# Reshaping a nanobody against a bacterial OmpR/PhoB-type domain

The target was a bacterial OmpR/PhoB-type domain-containing protein.

Target sequence: MPVSPKEILLLELLLRHRGDVLSRTFIADKVWDMTFDCDSNLVDVNIRRLRQKIDDPFPRKLIHTIRGRGYVIE

Starting nanobody (numbered sequentially along the chain): QVQLQESGGGLVQAGGSLRLSCAASGSVSYIIKAGWYRQAPGKEREFVATIDLLGSTDYADSVKGRFTISRDNAKNTVYLQMNSLKPEDTAVYYCAVAAVVTDGTLYIATYWGQGTQVTVSS

The predicted pose of the binder on its target:
């Protein structure tokens, strides 16, 4: 099976849950299969990398940060 | 290896229309977001229009109502229909595409076209 890069898994997870704010813990579990002590830096770093490719070149963002809650594609 | 081929530019009289195309060739799986930018001589590149994979569009105020961005996912091609052209629209037009690409593995990358000249004479 081909291994998808984490950025693609992130994008597809957010799209699958379109309209739902996903917490860092939920994302870490689904993309990295991590448990209670998830590294929130890991999620944030990979969201930043994804944004650098798909949001930063364009004025309208696809991925939104909801402070204190997580990330969403609306 | 992804290449963007822009076409449809040229010389047109004021009030006329042009349709720009930006075809993404190579190992593109799908386009996440695309847009058009333009740069007139001696000016900074400016945003014109954008479209995402959900169909949401946005336009610079200077082109609203005259330009329409669209996409054909089967052809991995993005279009800019430019109507009611004015001399102020004269510029090199660039497409930008963020896409999921396959080249041994899947990844996301952003590409820019080489530019196509649009000249609107009065």
């Amino acid at each position: 099976m081909p291994v998808s890069p984490k950025e693609i898994l992130l994008l597809e997870l957010l799209l699958r849950h379109r309209g739902d704010v996903l917490s860092r813990t939920f994302i870490a579990d689904k993309v990295w299969d991590m448990t209670f002590d998830c590294d929130s830096n890991l999620v944030d770093v990979n969201i930043r990398r994804l944004r650098q490719k798909i949001d930063d070149p364009f004025p309208r963002k696809l991925i939104h940060t909801i402070r204190g809650r997580g990330y969403v594609i609306e | 290896q992804v290449q963007l081929q822009e076409s449809g530019g040229g010389l047109v009289q004021a009030g006329g229309s042009l349709r720009l195309s930006c075809a993404a060739s190579g190992s593109v799986s799908y386009i996440i977001k695309a847009g058009w930018y333009r740069q007139a001589p001696g000016k900074e590149r400016e945003f014109v229009a954008t479209i995402d994979l959900l169909g949401s569009t946005d336009y610079a105020d200077s082109v609203k109502g005259r330009f329409t961005i669209s996409r054909d996912n089967a052809k991995n091609t993005v279009y800019l229909q430019m109507n009611s052209l004015k001399p102020e629209d004269t510029a090199v037009y660039y497409c930008a595409v963020a896409a999921v690409v396959t080249d041994g593995t899947l990844y996301i990358a952003t590409y820019w076209g080489q530019g196509t000249q649009v000249t609107v004479s009065s």

All structures here were modelled, and every verdict rests on predicted interface quality rather than on measured affinity.

## Mutant 1: I32L

In the nanobody's CDR1, I32 rested against the target's helical residues L11 and I54. Changing it to leucine scored far below the starting design, the initial baseline, and the complex could no longer be modelled reliably. Leucine has the same volume but branches farther from the backbone, so this spot probably depends on shape as well as hydrophobicity.

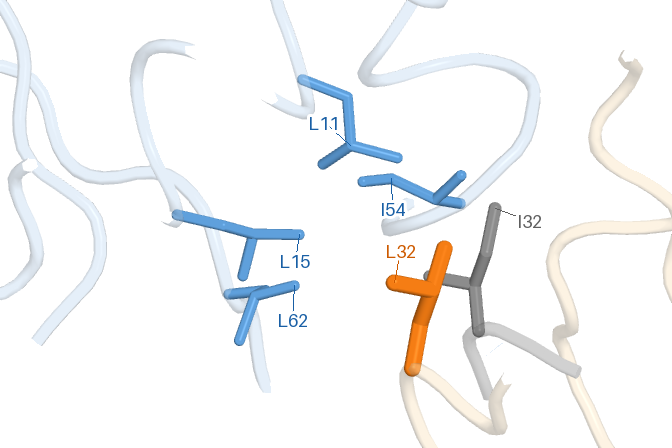
I32L near target L11, L15, I54 and L62, with the old side chain in gray, the new one in orange and target residues in blue. The close-ups each come from a single predicted structure, whose polar contacts are dashed; a bond that most other predictions lack is treated as absent in the text.

## Mutant 2: V100I

V100, in CDR3, leaned on the target's I8. Adding a carbon with V100I was computed to be strongly unfavorable and left no trustworthy binding mode. There may be little spare room beside I8, although the contacts do not establish that.

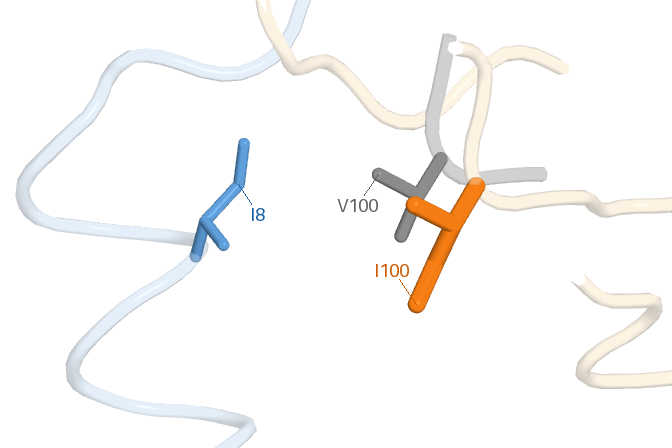
V100I beside target I8.

## Mutant 3: L106I

Target I8 also touched another CDR3 residue, L106. The isoleucine version scored below the baseline. It still reached I8, so a lost partner does not explain the drop; branching next to the backbone may have suited the loop less well.

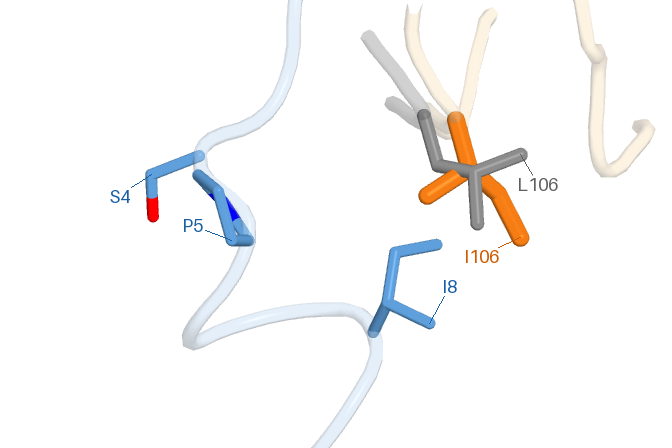
L106I with target S4, P5 and I8.

## Mutant 4: I32E+G35L+I108H

In CDR1, I32 contacted target L11 and I54, while G35 only grazed target F58. I108 in CDR3 lay against the target's E7, I8 and K53. The triple mutant scored far below the baseline, with no dependable model of the complex. Placing a charge and a polar ring on largely hydrophobic surface could be costly, as could crowding the glycine site, but the effects cannot be separated.

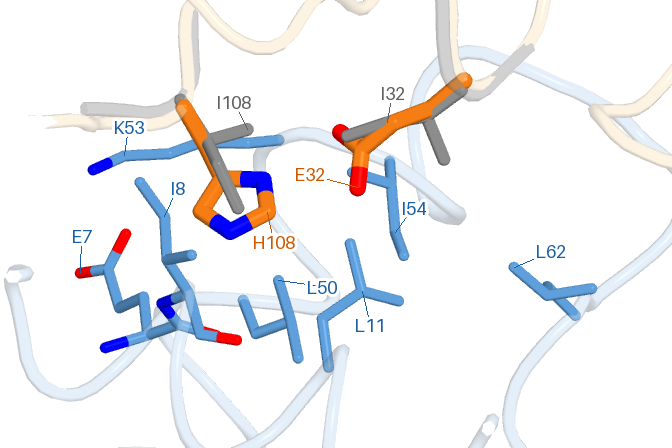
I108H and I32E overlaid on the earlier design's pose, near target E7, I8, L11, K53 and I54.

## Mutant 5: I108V

Here I108 alone was shortened by a carbon where it met target E7, I8 and K53. The computed effect was severely unfavorable, and the nanobody's placement became uncertain. Valine keeps the branching and hydrophobicity, which suggests that isoleucine's full reach was needed to fill this space.

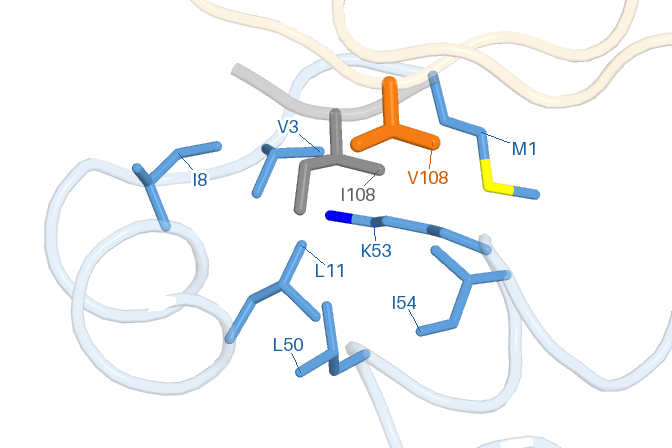
I108V among target residues including I8, L11, K53 and I54.

## Mutant 6: L54F

The nanobody's L54, in CDR2, sat against target loop residues R18 and L62. Phenylalanine scored above the baseline, and L54F was carried forward.

The ring kept both partners and added target L15 and I73, while the nanobody's I108 picked up target L11. A broad, flat side chain likely covered this patch more completely than leucine, and an aromatic face can also lie comfortably along an arginine.

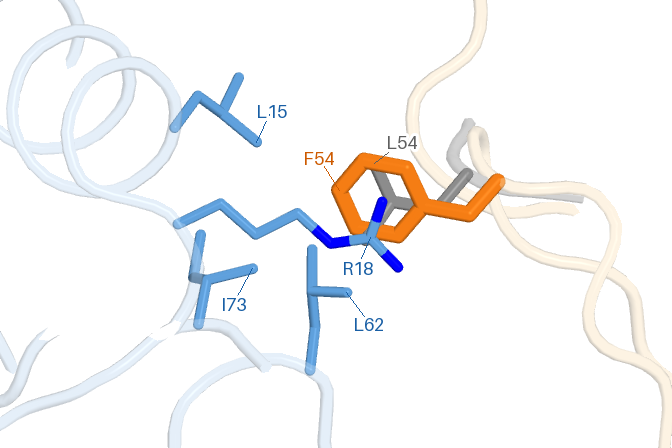
L54F with target L15, R18, L62 and I73.

## Mutant 7: L53M

Next door in CDR2, L53 touched target L15 and L62. Methionine scored about level with the baseline and was not kept. M53 held on to L15 but let go of L62, which the nanobody's K33 now contacted. That exchange may have left the hydrophobic coverage roughly unchanged.

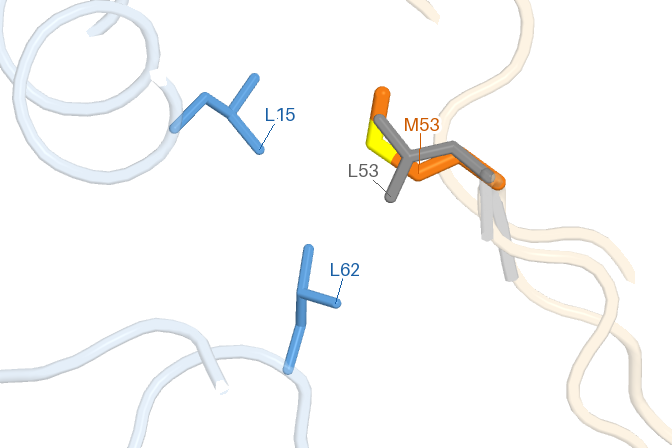
L53M beside target L15 and L62.

## Mutant 8: K33G+Y107W+T110W

K33 in CDR1 hydrogen-bonded to the backbone of target I54 and R60, formed a salt bridge with D55 and lay against F58. In CDR3, Y107 touched target V3, and T110 contacted target P57 while hydrogen-bonding to the backbone of K53.

Together, the substitutions were computed to be highly unfavorable, yielding no convincing complex. Glycine cannot supply any of lysine's side-chain interactions, which makes it a plausible culprit, though either bulky tryptophan could have contributed.

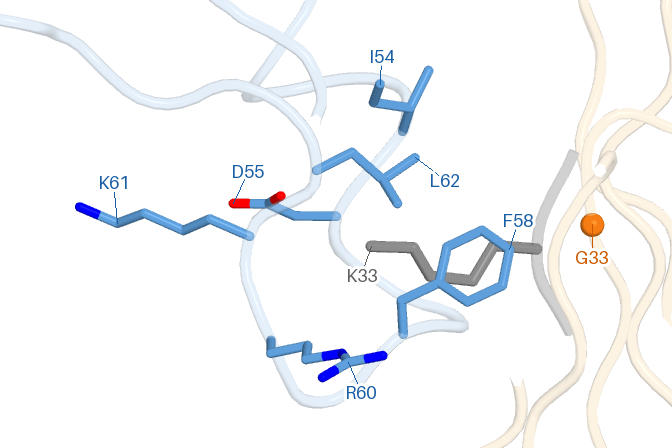
K33G near target I54, D55, F58 and R60.

## Mutant 9: A98L

The methyl group of A98, in CDR3, nestled against target I54 and F58. With leucine there, the design fell far below the baseline and had no well-defined docking position. Alanine probably already filled the available space, so a larger side chain would push the surfaces apart.

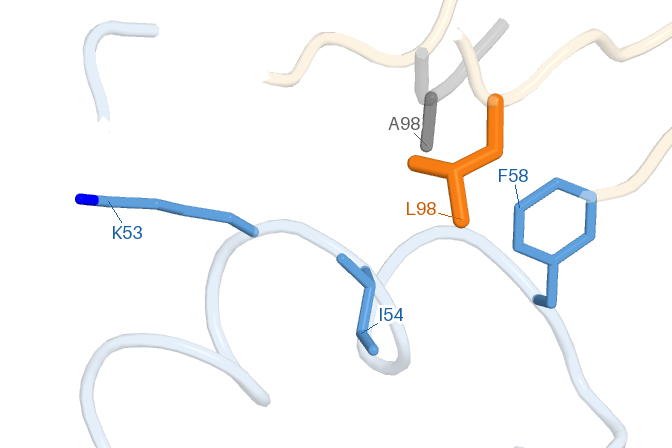
A98L with target K53, I54 and F58.

## Mutant 10: T110F

This substitution replaced the CDR3 threonine that touched target P57 and hydrogen-bonded to the backbone of target K53. It was computed to be favorable, making L54F+T110F the baseline.

F110 lay against the target's K53, P57 and F58. Threonine's hydrogen bond was gone, as was the contact between nanobody A98 and target F58. Aromatic rings pair well with proline and with each other, and that wider nonpolar contact apparently outweighed the losses.

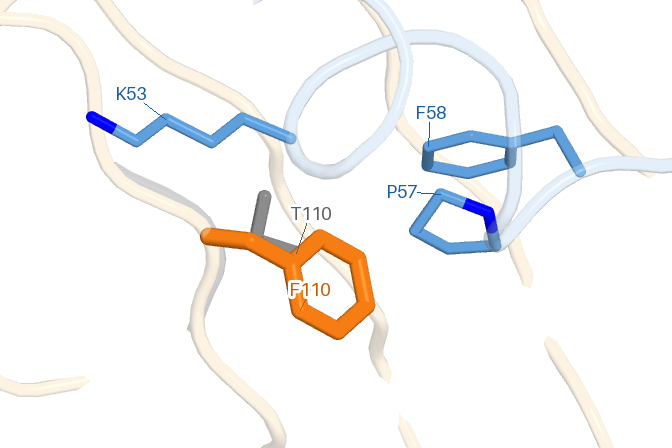
T110F beside target K53, P57 and F58.

## Mutant 11: Y30F

Y30 in CDR1 only brushed target L11 and L15. Removing its hydroxyl left the score essentially unchanged, and the baseline stayed. F30 made no consistent contact with the target, as might be expected of a peripheral position that contributes little.

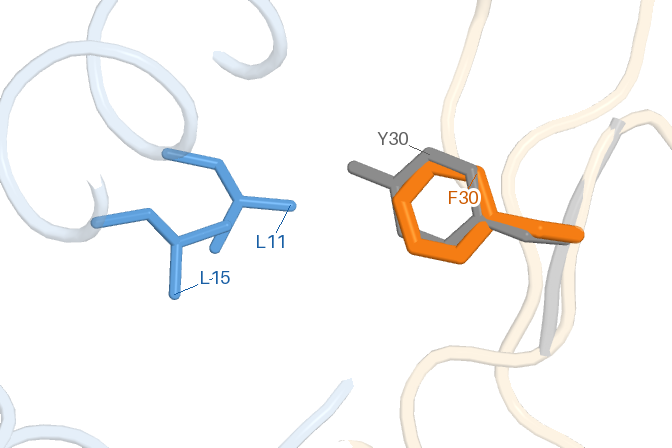
Y30F near target L11 and L15.

## Mutant 12: L53M

L53M returned, now with F110 present and the original leucine still touching target L15 and L62. The result was again a near tie, so leucine remained. Methionine once more contacted only L15, suggesting that the contact with L62 was dispensable at this position.

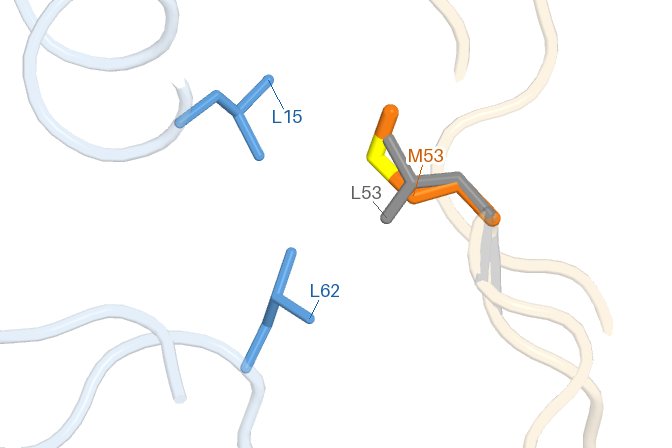
L53M with target L15 and L62.

## Mutant 13: G35W+A98D+I108N

G35 in CDR1 skimmed target F58, and A98 in CDR3 touched target I54. By now, the nanobody's I108 contacted target E7, I8, L11 and K53, and its backbone hydrogen-bonded to K53.

This combination scored far below the baseline and gave no credible pose. Tryptophan may have been too large, aspartate would be costly to bury against I54, and asparagine would be a poor substitute for isoleucine's nonpolar surface. Any of them could have been responsible.

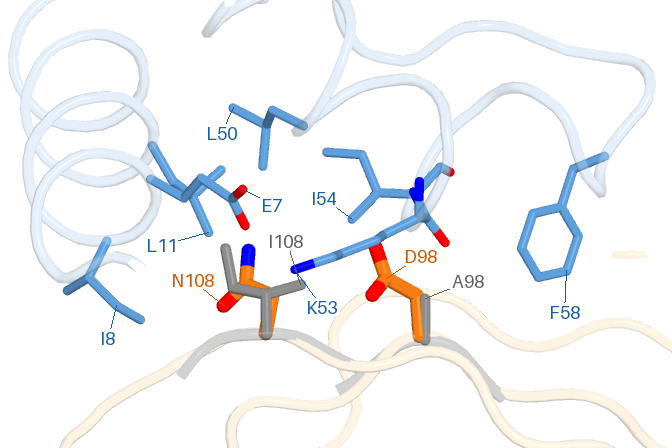
I108N and A98D superimposed on the earlier design's pose, near target I8, L11, K53, I54 and F58.

## Mutant 14: T50F+F54Y+F110M

In CDR2, T50 had only marginal contact with target F58, while F54 covered target L15, R18, L62 and I73. F110 in CDR3 met target K53, P57 and F58.

The prediction was sharply unfavorable, with no reliable arrangement of the two proteins. Added bulk at position 50, a hydroxyl on a mostly nonpolar patch at 54 and the loss of the ring at 110 were all possible causes, none tested alone.

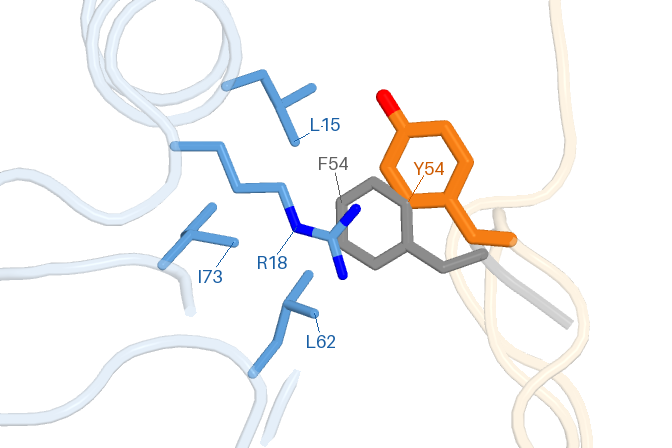
F54Y placed on the earlier design's pose, with target L15, R18, L62 and I73.

## Mutant 15: I108Q

Glutamine was substituted for the CDR3 isoleucine lying against target E7, I8, L11 and K53. The mutant landed far below the baseline, and its binding mode was unresolved. Although E7 and K53 are charged, a polar amide apparently could not replace hydrophobic contact with I8 and L11. Together with I108V, this pointed to a site selective for both size and chemistry.

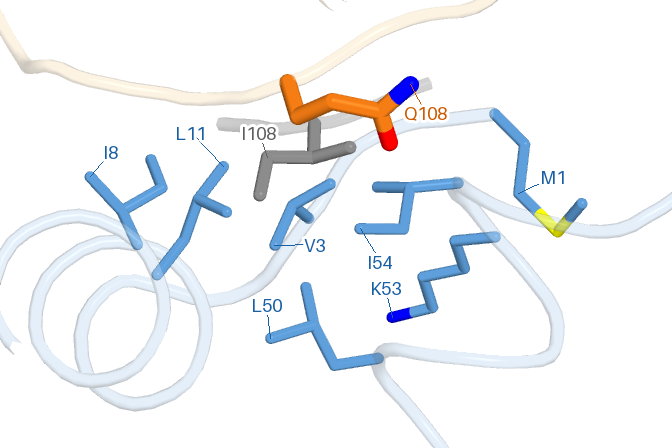
I108Q surrounded by target residues including I8, L11, K53 and I54.

## Mutant 16: V28I+K33Q+L53M

V28 in CDR1 had no persistent target contact. Nearby K33 hydrogen-bonded to the backbone of target I54 and R60, paired with D55 and touched F58, while L53 in CDR2 met target L15 and L62. The combination scored above the baseline, and all three substitutions were kept.

Q33 gave up the salt bridge but preserved the backbone hydrogen bonds and the F58 contact, and it added target L62. M53 touched only L15, and I28 stayed clear of the target. Elsewhere on the nanobody, D52 gained contact with target L62, A98 regained target F58, and D58 lost a salt bridge to target R60.

A neutral amide may suit these partly hydrophobic surroundings, donating hydrogen bonds without burying a charge. Since L53M alone had been neutral and position 28 made no steady contact, K33Q is a tempting explanation, but it was never isolated.

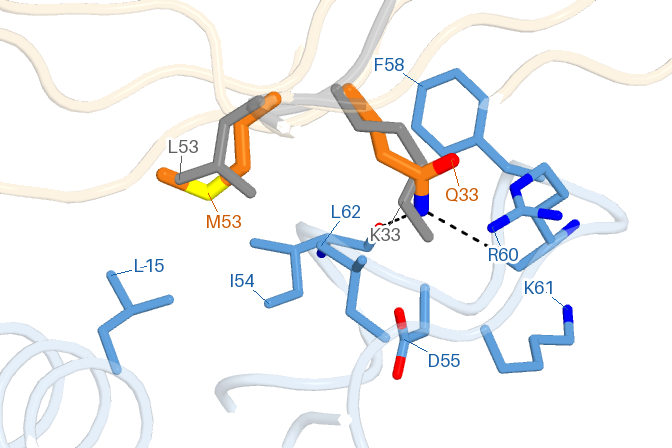
K33Q and L53M near target L15, I54, D55, F58, R60 and L62.

## The final design

Mutant 16 was the best design overall. Carrying V28I+K33Q+L53M+L54F+T110F, it scored far above the starting nanobody, and its interface was predicted with confidence.

Final sequence: QVQLQESGGGLVQAGGSLRLSCAASGSISYIIQAGWYRQAPGKEREFVATIDMFGSTDYADSVKGRFTISRDNAKNTVYLQMNSLKPEDTAVYYCAVAAVVTDGTLYIAFYWGQGTQVTVSS

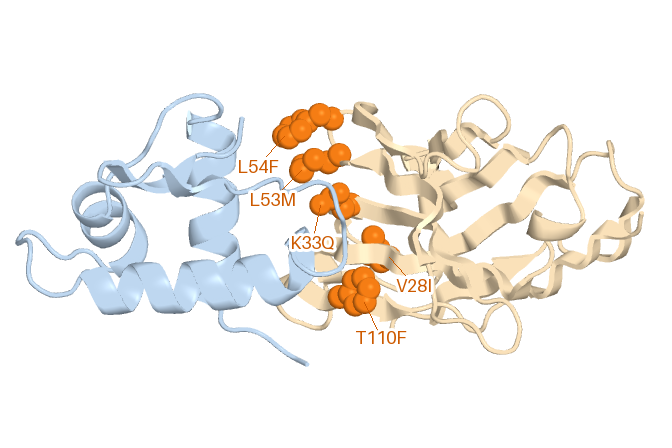
The whole final complex, with the target in pale blue, the nanobody in pale orange and side chains that differ from the start as orange spheres.

## What this target wants from a binder

The predictions favor closely fitted aliphatic side chains against the target's helical surface around I8, L11 and I54. On the nanobody, that means I32, A98, V100, L106 and I108. Every single substitution tried at these positions was unfavorable, even those that only moved, added or removed one carbon.

Toward the target's loops, the models reward aromatic rings. Nanobody F54 spans target L15, R18, L62 and I73, while nanobody F110 lies against target P57 and F58. These were the only substitutions to improve the prediction on their own. Position 53 accepts leucine or methionine beside target L15, and position 30 accepts tyrosine or phenylalanine.

At position 33, the favored designs carry a side chain that hydrogen-bonds to the backbone of target I54 and R60; glutamine did so without the salt bridge to D55. The final model also relies on nanobody Y37 hydrogen-bonding to the backbone of target P57, F47 touching target P59, A96 touching target F58 and D52 pairing with target R60, though none of these was varied.

The predictions argue against enlarging A98 or V100, rebranching I32 or L106, and making I108 shorter or polar. Charges at 32 or 98, bulk at 35 or 50 and glycine at 33 also look risky, but they appeared only in combinations, so the evidence against each is weaker.